User: My target is the C-terminal domain-containing protein of the GreA/GreB transcription elongation factor type from Flavobacteriales: MKNLKPIILLSEYQELRDLIKRNPNESKQLSEELDRAIVIKEEELNKKIIRVGSEVEFEVVKTKTKMKIQLVLPEESNLKAQKVSIFAPLGTALIGFSENDEVEWDMPGGKMLLKILKVSNEHLEI

The starting nanobody is: QVQLVESGGGSVQAGGSLRLSCAASGKTFSIYAMGWFRQAPGKEREGVAALEVYLKIPYYADSVKGRFTVSLDNAKNTVYLQMNSLKPEDTALYYCAAQTGGSSGFLPGSTNYYWGQGTQVTVSA

In silico complex, binder last:
Amino acid sequence: MKNLKPIILLSEYQELRDLIKRNPNESKQLSEELDRAIVIKEEELNKKIIRVGSEVEFEVVKTKTKMKIQLVLPEESNLKAQKVSIFAPLGTALIGFSENDEVEWDMPGGKMLLKILKVSNEHLEI
Amino acid sequence: QVQLVESGGGSVQAGGSLRLSCAASGKTFSIYAMGWFRQAPGKEREGVAALEVYLKIPYYADSVKGRFTVSLDNAKNTVYLQMNSLKPEDTALYYCAAQTGGSSGFLPGSTNYYWGQGTQVTVSA
């Protein structure tokens, strides 16, 4: 159930829309999430919101399995380094959400619930 | 632009085992899940088993749980299906599929999916 809306910084929203335009076949799910997003200005930015570059720790609610990833642009994706593209269903499920949110992840066989445990943004300039 | 090459099909008696393989090539960095569908004569294509690439959480159709095991070798971009305790009802053309892009689940005919040619599995009573 998707009652939560992603929260996206205005400048990053514009950059993501440009990226979607250049990659329409690979970005449908991300585009749908951005259509429902709350767009905010920098002074409203909470340091725990997941953005491109964020390091995210989460758990799968059903199994309690924990994972750490970094959310990245598609060209920076790296499976061994746990760098997850914003175009991937997992990346799209996380962007714009915050610590303690539960989000739906679209995977083979259905939707799975993830609990966001920790978001680290200290390495980001804003 | 992903190409999928399947192998490992064949004929076996009920209770037997087969292992299917599917190697992906091309833009493999854009693959977010790999898995297997099957289609028996006169039936719709159905999902059998799949893995997503990050946590490798498997999906299995109820009819194959406990008998089939899906696995993924990321270094070789190859998904496998180990089929044990085979039944005549498992007879079908088995297709490898690779999901690219952000579409939900495995859906036949999606532009975000690539398909292999299919490999026949025949299980005799």

How does it sit?

Reply: Everything said here about structures and binding is computed, not measured. With each chain numbered sequentially, the binder's CDR1 rests on target Phe87, Ala88 and Pro89. CDR2 spans a largely hydrophobic surface from Leu79 to Trp105, and several binder residues gather around the target's Pro108 loop.

User: What does Glu52Trp/Tyr54Val do?

Reply: It gives a large predicted loss. In CDR2, Glu52 lies against target Trp105, and Tyr54 against Leu79, Val84 and Ala88. The variant has no reliable placement. Added bulk at 52 or shorter reach at 54 could be responsible.

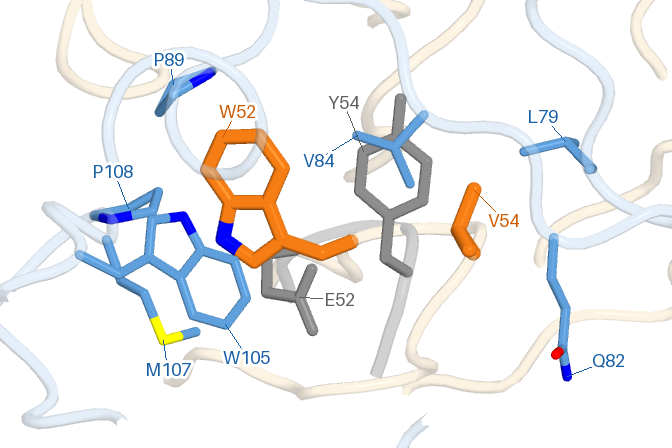
Glu52Trp/Tyr54Val near target Leu79, Val84 and Trp105, with old side chains gray, new ones orange and target residues blue. Throughout, dashed lines are the polar contacts of just the one model drawn; a bond that most other predictions lack is treated as absent in the text.

User: And Tyr32Asn/Gly102Phe?

Reply: Predicted binding is greatly reduced. Tyr32 in CDR1 covers target Phe87, Ala88 and Pro89, while Gly102 in CDR3 grazes Glu26, Gln29 and Phe87. No dependable pose emerges to separate losing one ring from adding another.

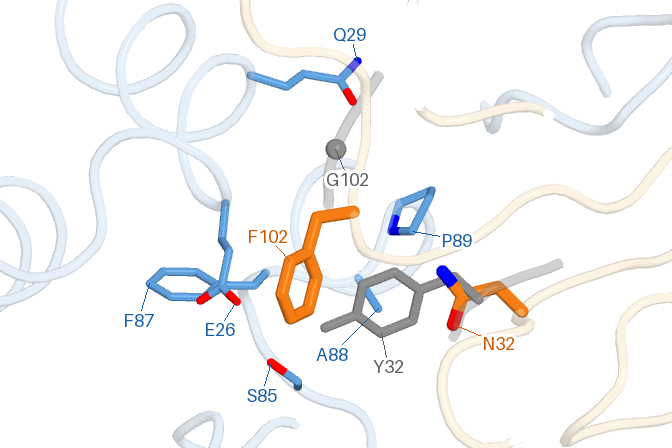
Tyr32Asn/Gly102Phe near target Glu26, Phe87 and Pro89.

User: What about Tyr32Phe/Asn112Gly?

Reply: The pair is predicted to be neutral. The pose shifts, but Phe32 keeps tyrosine's partners, suggesting the hydroxyl is dispensable here. CDR3 position 112 gives up only a faint touch on target Asn25. The working design remains the starting one.

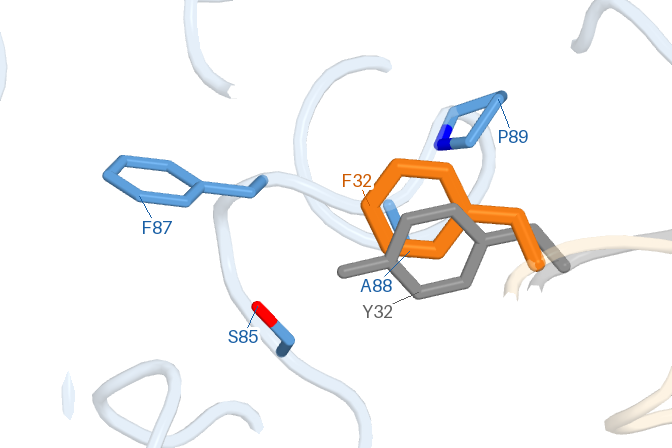
Tyr32Phe near target Phe87, Ala88 and Pro89.

User: And Tyr32Phe/Gly101Lys?

Reply: This variant is far inferior by the score, with no trustworthy pose. Since Phe32 is tolerated in the previous pair, suspicion falls on Lys101. The CDR3 glycine it replaces skims target Glu26 and Phe87, where a long side chain may not fit.

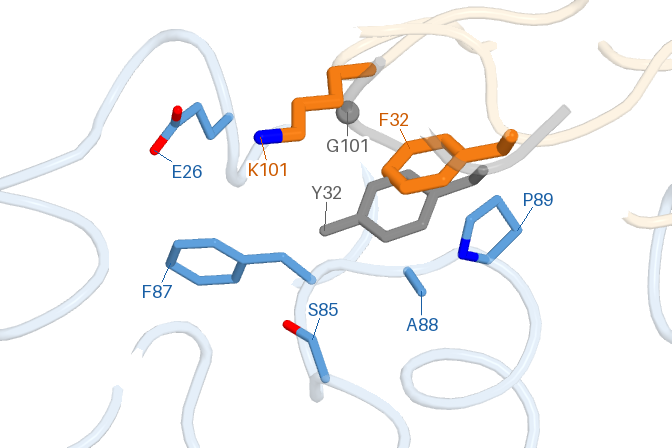
Tyr32Phe/Gly101Lys near target Glu26 and Phe87.

User: How does Tyr32Ile fare alone?

Reply: It is predicted to be strongly deleterious, and its placement is uncertain. Branched isoleucine may be a poor substitute for a flat ring against target Phe87 and Pro89, despite being hydrophobic.

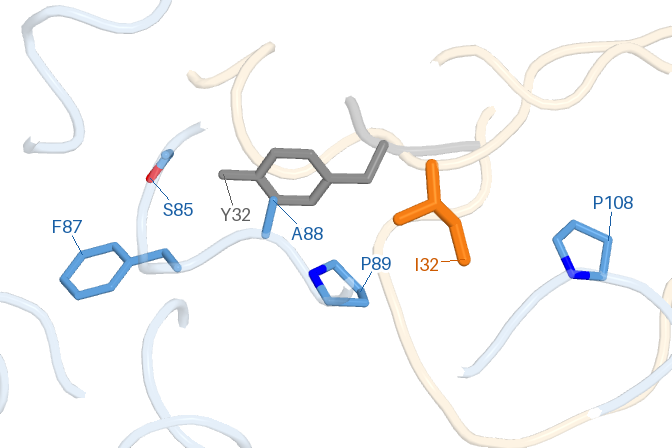
Tyr32Ile near target Phe87, Ala88 and Pro89.

User: What happens with Tyr54Phe/Tyr59Lys?

Reply: Predicted binding is reduced. Binder position 54 loses its hydroxyl, and CDR2's Tyr59 trades the ring lying on target Pro108 and Gly109 for a flexible, charged chain. Without a credible pose, either could be the cause.

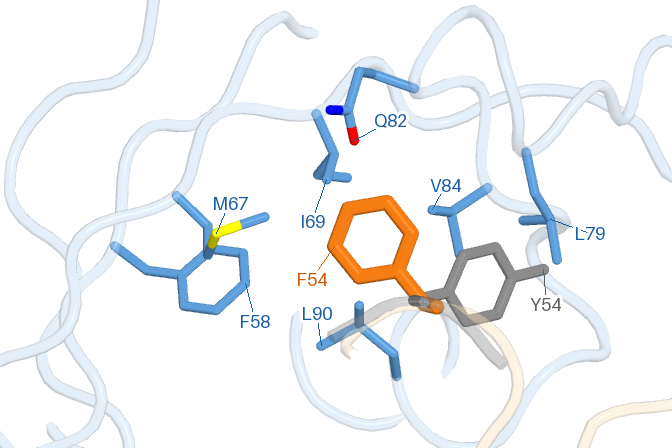
Tyr54Phe near target Leu79, Gln82 and Val84.

User: And Tyr32Ser?

Reply: It brings a predicted loss, and the binder finds no convincing position. In this working design, the ring's cover of target Phe87, Ala88 and Pro89 seems to help anchor CDR1.

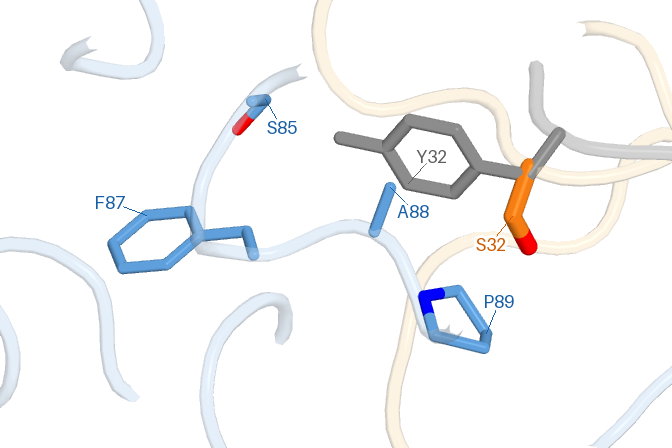
Tyr32Ser near target Phe87, Ala88 and Pro89.

User: What about Leu55Ala/Asn112Asp?

Reply: Predicted binding is essentially unchanged. In CDR2, Ala55 keeps target Met67 and Trp105 but loses leucine's reach to Phe58 and Leu90, while Asp112 still brushes Asn25. Binder Glu52 picks up Met107 and Tyr54 leaves Ala88. Leucine apparently adds little, and neither swap is kept.

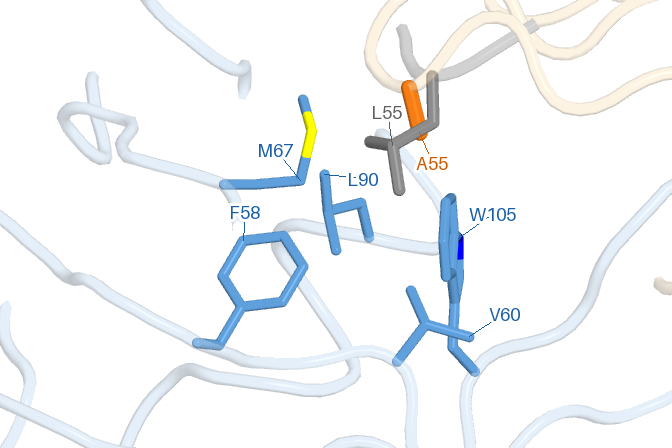
Leu55Ala near target Phe58, Met67, Leu90 and Trp105.

User: And Ala50Thr/Gly101Pro?

Reply: The result is a large predicted loss, with no settled pose. Threonine could crowd target Pro108, which CDR2's Ala50 touches, or proline could restrict CDR3's backbone. Both variants replacing Gly101 fare badly, though neither isolates it.

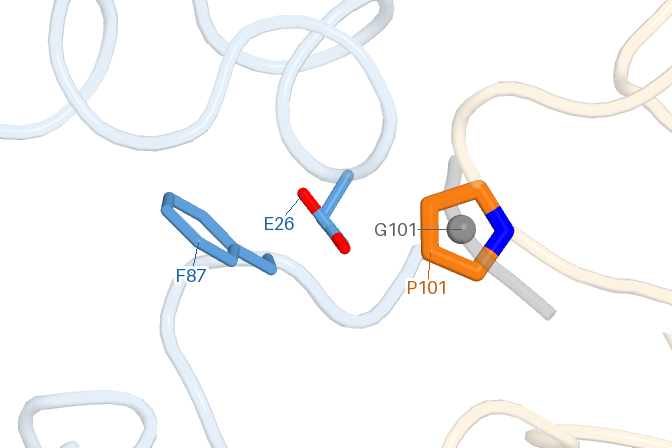
Gly101Pro near target Glu26 and Phe87.

User: What does Phe29Tyr/Ser30Phe do?

Reply: It gives a predicted gain. Neither original CDR1 residue touches the target consistently. Now the pose shifts, Tyr29 lies against target Pro74 and Glu75, and Phe30 meets Glu26, Pro74 and Phe87. The rings plausibly bury previously unused surface. Both swaps enter the working design.

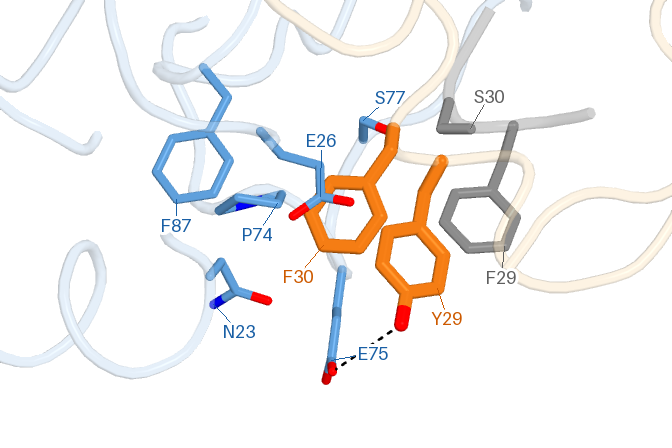
Phe29Tyr/Ser30Phe near target Glu26, Pro74, Glu75 and Phe87.

User: And Leu55Phe on top of that?

Reply: Predicted binding is improved, so it is kept. Phe55 retains target Met67, Leu90 and Trp105, and exchanges Phe58 for Ile69 and Gln82. The broader ring probably suits this mostly nonpolar patch. Binder Tyr32 also gains a hydrogen bond to target Ser85, and Tyr54 one to Ser77.

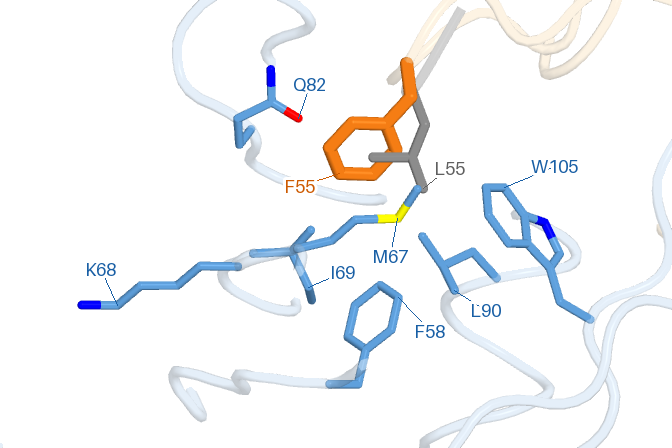
Leu55Phe near target Met67, Ile69, Gln82, Leu90 and Trp105.

User: What about Phe30Ser?

Reply: This reversal is inferior by the score. Serine gives up the ring's contacts with target Asn23, Glu26, Pro74 and Phe87, and binder Tyr29 comes away from Pro74 and Glu75. New contacts elsewhere, including binder Ser103's backbone hydrogen bond to Gln29, do not compensate. Phe30 thus appears to support its neighbor too.

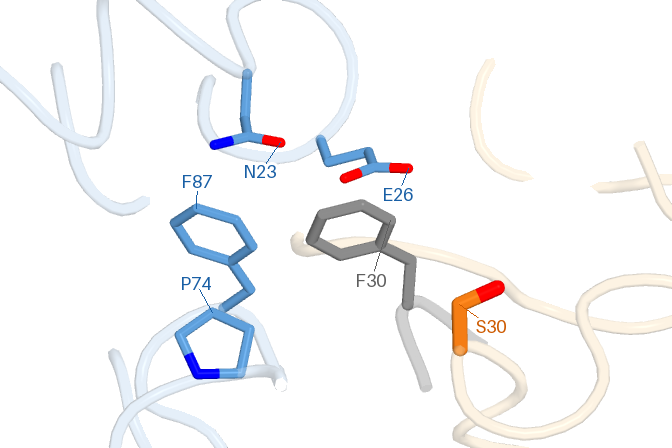
Phe30Ser near target Asn23, Glu26, Pro74 and Phe87.

User: And Tyr32Ser/Thr100Ser?

Reply: The pair is predicted to be beneficial and joins the working design. Ser32 keeps target Ala88 and Pro89 but loses Phe87 and Ser85. In CDR3, Ser100 settles against Glu26, which threonine only grazes, and binder Ala33 regains Pro108. Tyr32Ser alone is a predicted loss in the starting design, so context matters. Perhaps Phe30, now on Phe87, makes the ring at 32 expendable, but the swaps' contributions cannot be separated.

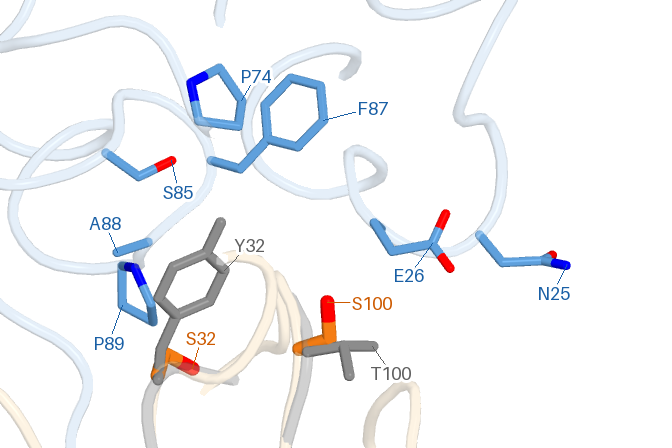
Tyr32Ser/Thr100Ser near target Glu26, Phe87, Ala88 and Pro89.

User: How does Phe30Leu fare?

Reply: Predicted binding is sharply reduced. Leucine keeps target Glu26 but misses Asn23, Pro74 and Phe87. Binder Tyr54 loses its hydrogen bond to Ser77, and Phe55 leaves Trp105 while gaining Phe58. Taken with the serine result, this suggests position 30 needs a ring's breadth, beyond simple hydrophobicity.

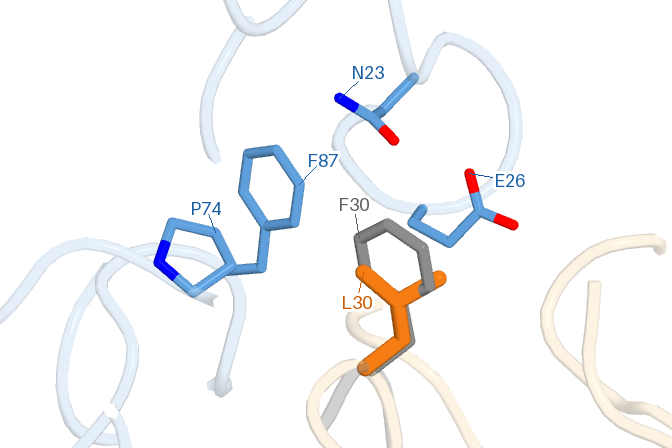
Phe30Leu near target Asn23, Glu26, Pro74 and Phe87.

User: And Ser104Phe/Gly105Asn?

Reply: These CDR3 swaps are predicted to be deleterious. Position 104 moves from target Lys111 to Pro108, and 105 loses its light touch on Met107 and Pro108. Binder Ala33 and Phe106 lose Pro108, and Ser32 loses Pro89. The new ring may displace existing partners, though losing glycine's flexibility could also matter.

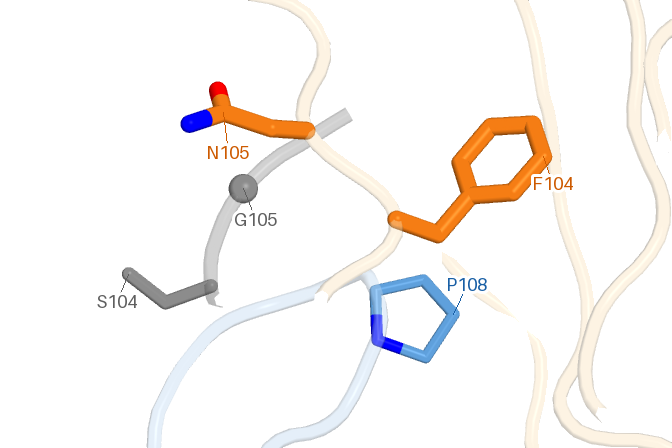
Ser104Phe/Gly105Asn near target Pro108, with the old binder laid onto the new pose.

User: Which design is best overall?

Reply: The one carrying Phe29Tyr/Ser30Phe/Tyr32Ser/Leu55Phe/Thr100Ser, a large predicted gain over the start, with a confidently modelled interface: QVQLVESGGGSVQAGGSLRLSCAASGKTYFISAMGWFRQAPGKEREGVAALEVYFKIPYYADSVKGRFTVSLDNAKNTVYLQMNSLKPEDTALYYCAAQSGGSSGFLPGSTNYYWGQGTQVTVSA

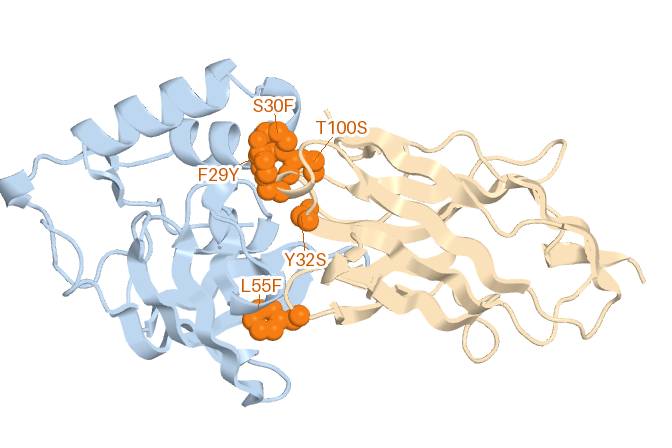
The final complex, with the target pale blue, the binder pale orange and side chains that differ from the start as orange spheres.

User: What does this target want from a binder?

Reply: The predictions favor aromatic rings on its nonpolar patches, with the clearest evidence for Phe30 against target Pro74 and Phe87, and Phe55 against Met67, Ile69, Leu90 and Trp105. Tyr29 and Tyr54 combine packing with hydrogen bonds, to target Glu75 and Ser77 respectively. Binder Ala33, Ala50, Tyr59 and Phe106 surround the Pro108 loop.

Position 32 favors a ring in the starting design, but serine suits it alongside Ser100 and the new aromatics. The predictions argue against serine or leucine at 30 and, in the starting design, isoleucine at 32. More tentatively, since the evidence comes from paired swaps, they favor keeping Glu52 and leaving CDR3 positions 101, 102, 104 and 105 small.